Designing a nanobody against an AraC family multidrug resistance activator

A glutamate on one of the target's helices sits amid four residues of the starting nanobody, with hydrogen bonds to two. Nearby lie two arginines, a patch of aromatic and aliphatic side chains, and a greasy chain end. The target is an AraC family transcriptional activator of multidrug resistance from Enterobacterales, possibly just one domain of it. All structures and binding outcomes here come from computation, not experiment.

Target sequence: MSDKFGEAVINDLKMWIERNLHMKLNINDVAAHSGYSKFYIQRLFRKVTGESIARHIRERKLEHARRDLESSNLSVLEIAHKYGFDTQQLFTRVFKKRFSIPPASYRQCHLKDIL

Starting nanobody: EVQLQASGGGLVQAGGSLRLSCAASGRIIFIFRTAWFRQAPGKEREFVTAIGSFGSRISYTDSVKGRFTISRDNAKNTVYLEMNSLKPEDTAVYYCATKALVRDSSGNGVVVRVYWGQGTQVTVSS

Computed backbone of the complex, before any changes:
């Protein structure tokens, strides 16, 4: 497979993932969209991007959640639901593990002016 | 060891333009907000403008609205201030400040800190 073809497949998949961050997105959903087997698409994604599909999805959901914490009035619970987390508690733990700070504290730091 | 470098100041005639830059370097986990302040001789330091990490939550003090534009480039950890239609009243030392999450001294925890750049002089002649 040429590098350009593999990159095009993965770029299309990344765009689809971005449009569907509201879903719980498992490997079956990703493979079904790609038209490739779970085995093949996971290997190709890692080859092109350097990370697993699952890690990529989690990173994209968390990054969008950071944006919503900064730029919206959505509650932490509403943000957890928006990105397909079963509970606010789970979202908070995953967010804190990734960013070293809970979502509510992250929002508060953005709201408080420098002076 | 986080450092902010403010640059782009200078002398310009009234009606002119300048572009200031605030580049952040060092180990930063992420930036919450970056703001510009200014201090004219004999006056207290005043807020000018601020921007959030995703380019949202932009605010301006009334005296610069419509003339100044703040923006950011996250790939370079740099914030820009485009200053147009400059007036003698804009003459000041301009300071950038960034509120950021960083590792604490132990390296095992995190802390929120505010960092200030060195000022850059803006002088607007009539």
């Amino acid at each position: 497979m040429s590098d350009k073809f593999g990159e095009a497949v993965i770029n299309d998949l990344k765009m689809w993932i971005e449009r569907n961050l509201h879903m719980k997105l498992n490997i079956n959903d990703v493979a079904a969209h790609s038209g490739y087997s779970k085995f093949y698409i996971q290997r190709l994604f890692r080859k092109v991007t350097g990370e697993s599909i699952a890690r990529h999805i989690r990173e994209r959901k968390l990054e969008h959640a950071r944006r919503d914490l900064e730029s919206s009035n959505l509650s932490v619970l509403e943000i957890a639901h928006k990105y397909g987390f079963d509970t606010q508690q789970l979202f908070t733990r995953v967010f804190k593990k990734r960013f070293s700070i809970p979502p509510a504290s992250y929002r508060q730091c953005h709201l408080k002016d420098i002076l | 060891e986080v450092q902010l470098q403010a640059s782009g100041g200078g002398l310009v005639q009234a009606g002119g333009s300048l572009r200031l830059s605030c580049a952040a370097s060092g180990r930063i986990i992420f930036i919450f907000r970056t703001a510009w302040f200014r201090q004219a001789p004999g006056k207290e330091r005043e807020f000018v403008t601020a921007i959030g990490s995703f380019g949202s939550r932009i605010s301006y003090t009334d005296s610069v609205k419509g003339r100044f534009t703040i923006s950011r480039d996250n790939a370079k950890n740099t914030v820009y201030l485009e200053m147009n239609s400059l007036k003698p009243e804009d003459t000041a030392v301009y300071y950038c400040a960034t509120k950021a999450l960083v590792r604490d001294s132990s390296g095992n925890g995190v802390v929120v800190r505010v960092y200030w750049g060195q000022g850059t002089q803006v002088t607007v002649s009539s």

Residues are numbered sequentially along each chain, not by an antibody scheme. That glutamate is the target's Glu70, and it faces the nanobody's CDR2 loop. CDR1 lies against the target's Phe99, Ile101 and Tyr106, while CDR3 and the framework reach its Ile114 and Leu115. Each mutant makes one substitution in the running best and is compared with it.

What happens when the nanobody's Leu101, in CDR3, becomes Asn? Prediction: the substitution is computed to be unfavorable. Leucine rests against the target's Ile101, whereas the mutant cannot be placed reliably. A polar amide is probably a poor partner for that hydrocarbon side chain.

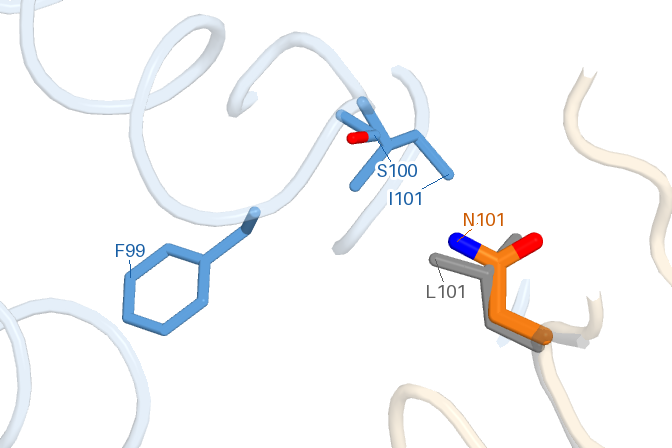
Leu101 to Asn near the target's Phe99, Ser100 and Ile101, with the old side chain gray, the new one orange and target residues blue. In every panel, a dashed line is a polar contact in that particular model; the description keeps to bonds found in a majority of the models.

How does Val110 to Asn, also in CDR3, fare? Prediction: this is computed to be unfavorable. Valine only grazes the target's Ser100, and with asparagine the binding arrangement becomes uncertain. So light a contact explains little, though the loop may prefer a nonpolar residue here.

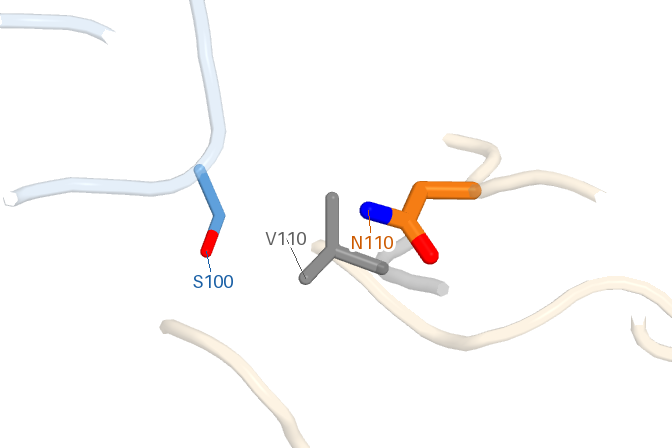
Val110 to Asn beside the target's Ser100.

What about Thr98 to Ser, near the start of CDR3? Prediction: the computed outcome is essentially unchanged. Threonine brushes the target's Ile114, and serine, one methyl group smaller, keeps no consistent contact. That touch seems to contribute little, and the running best stays.

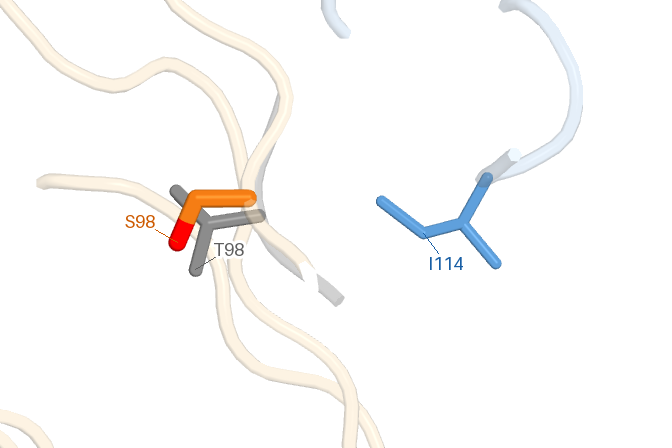
Thr98 to Ser near the target's Ile114.

Does Ile29 to Thr in CDR1 make a difference? Prediction: it is computed to be neutral. Isoleucine just reaches the target's Phe99, while the smaller, more polar threonine makes no lasting contact. The position appears peripheral, and isoleucine is retained.

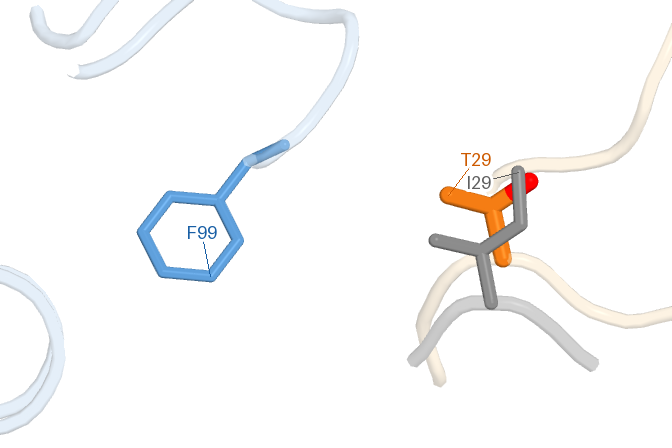
Ile29 to Thr near the target's Phe99.

What follows from Gly55 to Val in CDR2? Prediction: the change is computed to be unfavorable. Glycine has only marginal contact with the target's Glu70, and the valine mutant finds no dependable orientation. Glycine allows backbone angles that a branched residue resists, so valine may distort the loop around that glutamate.

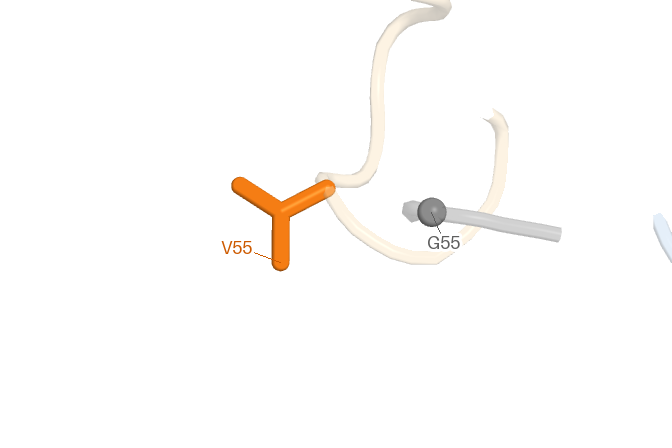
Gly55 to Val, with no target residue close enough to be drawn.

How does CDR3 respond to Thr98 to Lys? Prediction: the substitution is computed to be favorable, and this mutant becomes the running best. Lysine skims the target's Ile114 much as threonine does, so the contacts do not explain the gain.

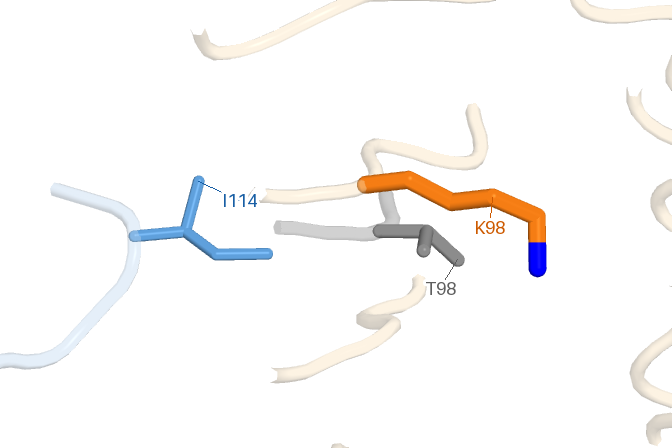
Thr98 to Lys near the target's Ile114.

With Lys98 in place, what does Phe30 to Leu do in CDR1? Prediction: it is computed to be favorable and is carried forward. In the running best, phenylalanine lies against the target's Arg66 and Tyr106. Leucine keeps both and adds the target's Phe99, while the nanobody's Phe32 gains contact with the target's Ile101. A smaller, still hydrophobic side chain may let the loop settle more snugly into this patch.

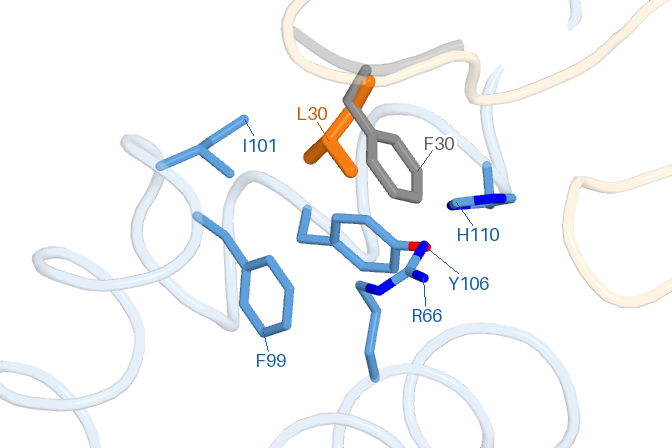
Phe30 to Leu among the target's Arg66, Phe99, Ile101, Tyr106 and His110.

What is the effect of Val110 to Ala in CDR3? Prediction: computed binding stays about level, so valine remains. Both residues lightly touch the target's Ser100. Set beside the asparagine mutant, this suggests that nonpolar character matters more here than bulk.

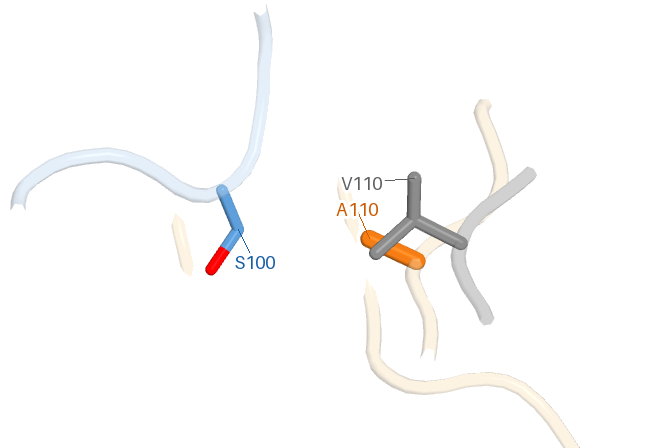
Val110 to Ala beside the target's Ser100.

How does Lys99 to Phe in CDR3 turn out? Prediction: it is computed to be strongly unfavorable. Lysine donates a hydrogen bond to the backbone of the target's Cys109 and lies along its Ile114. The mutant has no trustworthy placement. A phenyl ring cannot make that bond, and it may also be too wide for a space that suits a slender chain.

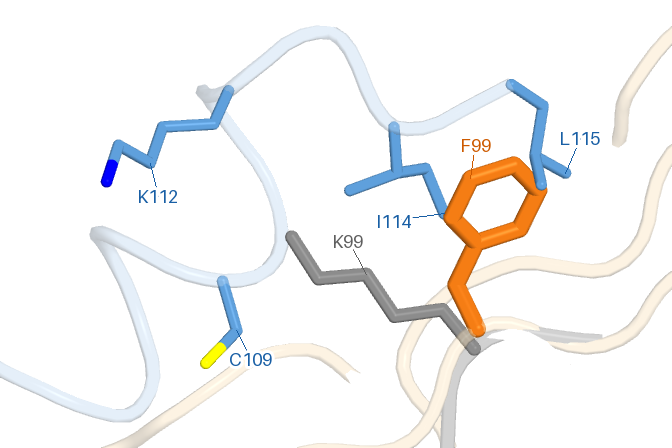
Lys99 to Phe, laid onto the earlier design's pose, with the target's Cys109, Lys112, Ile114 and Leu115.

What if the new Leu30 in CDR1 becomes Lys? Prediction: the computed effect is highly unfavorable. Leucine nestles against the target's Arg66, Phe99 and Tyr106, but with lysine no convincing complex emerges. Putting a positive charge against aromatic rings and next to an arginine is probably costly, where both leucine and phenylalanine can fit.

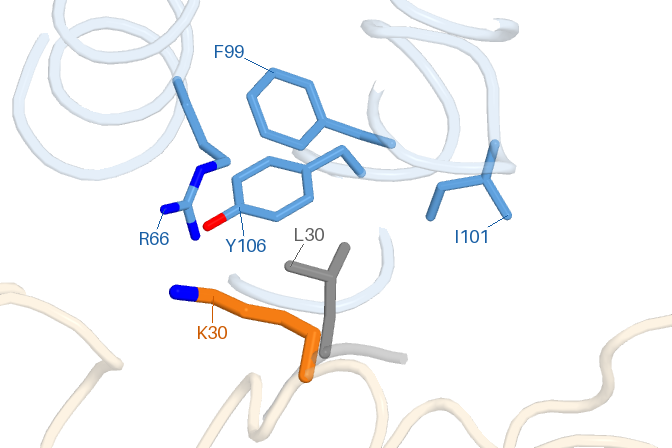
Leu30 to Lys among the target's Arg66, Phe99, Ile101 and Tyr106.

What comes of Arg33 to Glu, a charge reversal in CDR1? Prediction: this is computed to be strongly favorable, giving a new running best. Arginine leans on the target's His110 and Ile114. Glutamate keeps the His110 contact, presses against the target's Leu111 and hydrogen bonds to that residue's backbone. A carboxylate can accept a bond from a backbone NH, which arginine's side chain cannot, and it may better suit a site rich in basic residues.

The nanobody also shifts on the target. Its Phe32 trades the target's Ile101 for Phe99, its Ala35 meets Leu111, and its Arg45 reaches Leu115, while its Leu30 leaves Arg66 and Tyr106. The gain may therefore reflect the whole rearrangement as well as the new bond.

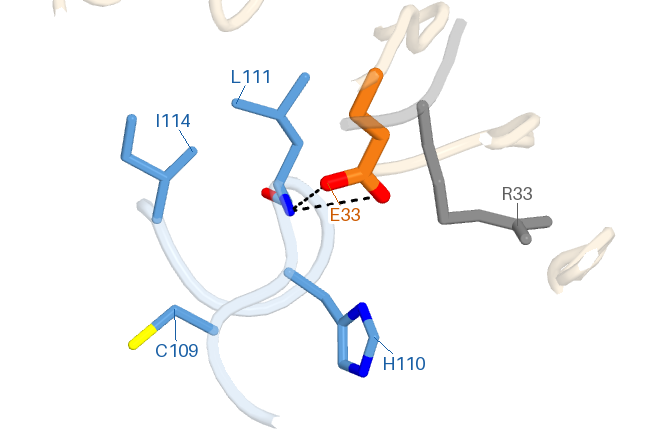
Arg33 to Glu with the target's Cys109, His110, Leu111 and Ile114.

With Glu33 carried forward, how does Phe54 to Trp fare in CDR2? Prediction: it is computed to be very unfavorable. Phenylalanine sits against the target's Glu63, Arg66, Arg67 and Glu70, and its backbone hydrogen bonds to Glu70. With tryptophan, the docking is unresolved. The long side chains of this helix seem to form a cradle for one ring, which the larger indole may overfill.

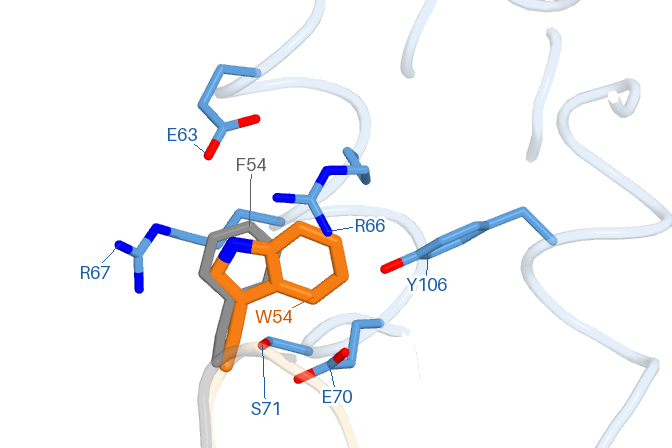
Phe54 to Trp, laid onto the earlier design's pose, with the target's Glu63, Arg66, Arg67 and Glu70.

Next door in CDR2, what does Ser53 to Asp do? Prediction: it is computed to make little difference, and serine stays. Serine's hydrogen bond to the target's Arg66 becomes a salt bridge, and the backbone bond to its Glu70 persists. The nanobody's Leu30, Phe32 and Ser56 gain contacts, but its Arg57 leaves the target's His110 and its Lys99 loses the bond to the target's Cys109. These gains and losses may cancel.

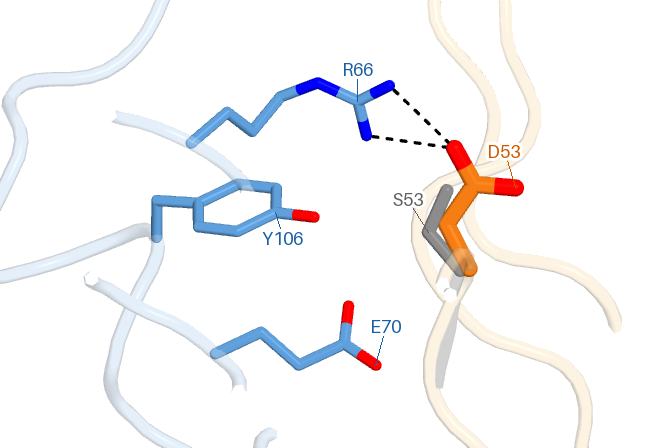
Ser53 to Asp with the target's Arg66, Glu70 and Tyr106.

What is the result of Phe54 to Asp in CDR2? Prediction: a strongly unfavorable change is computed. The ring's spread of contacts along the target's helix gives way to an ill-defined complex. Although the target's Arg66 and Arg67 offer opposite charges, aspartate has little surface to bury and could be repelled by its Glu63 and Glu70.

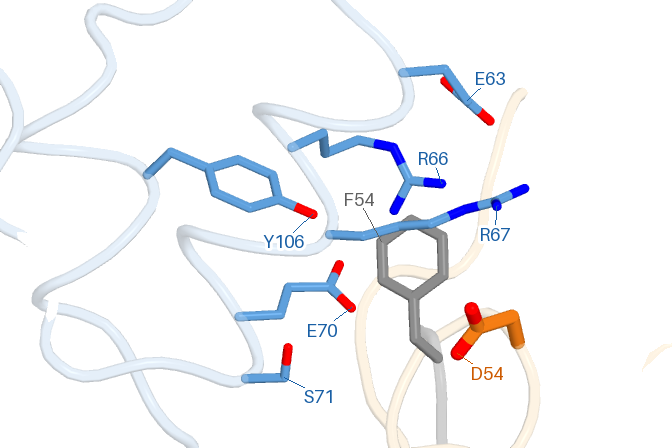
Phe54 to Asp among the target's Glu63, Arg66, Arg67 and Glu70.

And Phe54 to Lys? Prediction: this is computed to be strongly unfavorable too. Phenylalanine has a defined seat on the helix, and the lysine mutant has no reliable one. Lysine could pair with the target's glutamates but would also face its arginines. Taken together, the three replacements suggest a need for an uncharged side chain of about phenylalanine's size and shape.

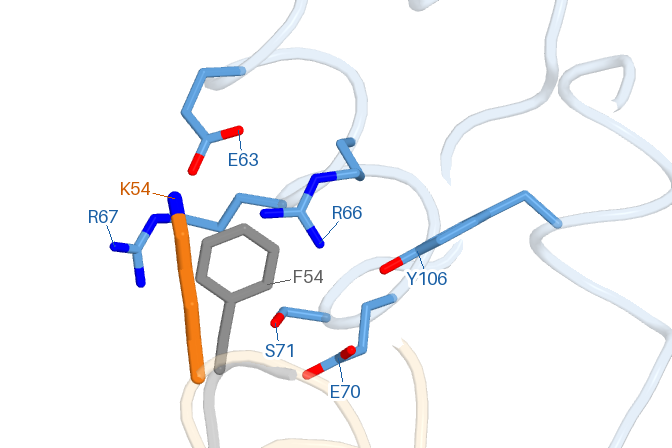
Phe54 to Lys, laid onto the earlier design's pose, with the target's Glu63, Arg66, Arg67 and Glu70.

What does Val110 to Ile bring to CDR3? Prediction: it is computed to be roughly neutral and is not kept. Valine by now rests on the target's Ser100 and makes a backbone hydrogen bond to it. Isoleucine preserves both and reaches the target's Phe99, while the nanobody's Phe32 regains the target's Ile101. Meanwhile the nanobody's Arg57 loses backbone bonds to the target's Leu69 and Glu70, but escapes the like charge of its Arg107. The exchange appears about even.

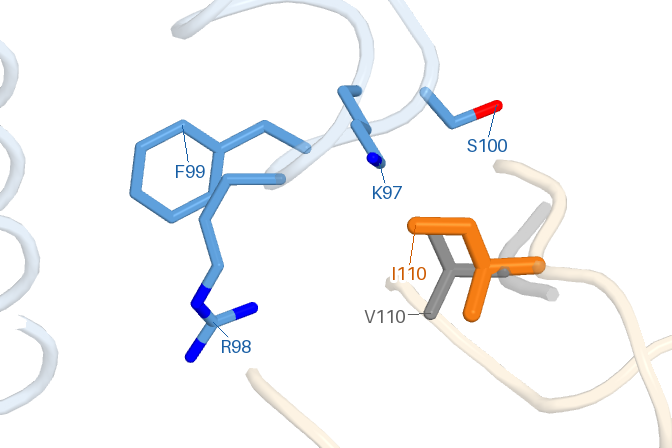
Val110 to Ile near the target's Lys97, Arg98, Phe99 and Ser100.

The best design overall combines Phe30 to Leu, Arg33 to Glu and Thr98 to Lys. Its predicted binding is far better than the starting nanobody's, and its interface is modelled with confidence.

Final nanobody: EVQLQASGGGLVQAGGSLRLSCAASGRIILIFETAWFRQAPGKEREFVTAIGSFGSRISYTDSVKGRFTISRDNAKNTVYLEMNSLKPEDTAVYYCAKKALVRDSSGNGVVVRVYWGQGTQVTVSS

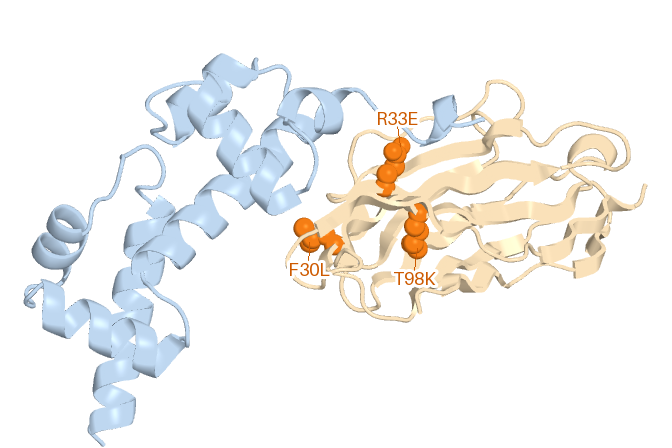
The whole final complex, with the target pale blue, the nanobody pale orange and side chains that differ from the start as orange spheres.

So what does this target want? On the helix bearing its Arg66 and Glu70, the predictions favor phenylalanine at nanobody position 54, glycine at 55, and serine or aspartate at 53. Around the target's Phe99 and Ile101, they favor hydrophobic residues, with leucine at nanobody positions 30 and 101. For the backbone of the target's Cys109 and Leu111, they favor hydrogen bonding partners: the nanobody's Lys99 and Glu33, respectively. Its Phe37, Val114 and Trp116 cover the target's Ile114 and Leu115 in the model, though these were never varied.

Elsewhere on the nanobody, lysine is preferred at 98 for unclear reasons, position 29 tolerates threonine, and 110 accepts alanine, valine or isoleucine. The predictions argue against charge or extra bulk at 54, valine at 55, lysine at 30, phenylalanine at 99, and asparagine at 101 or 110.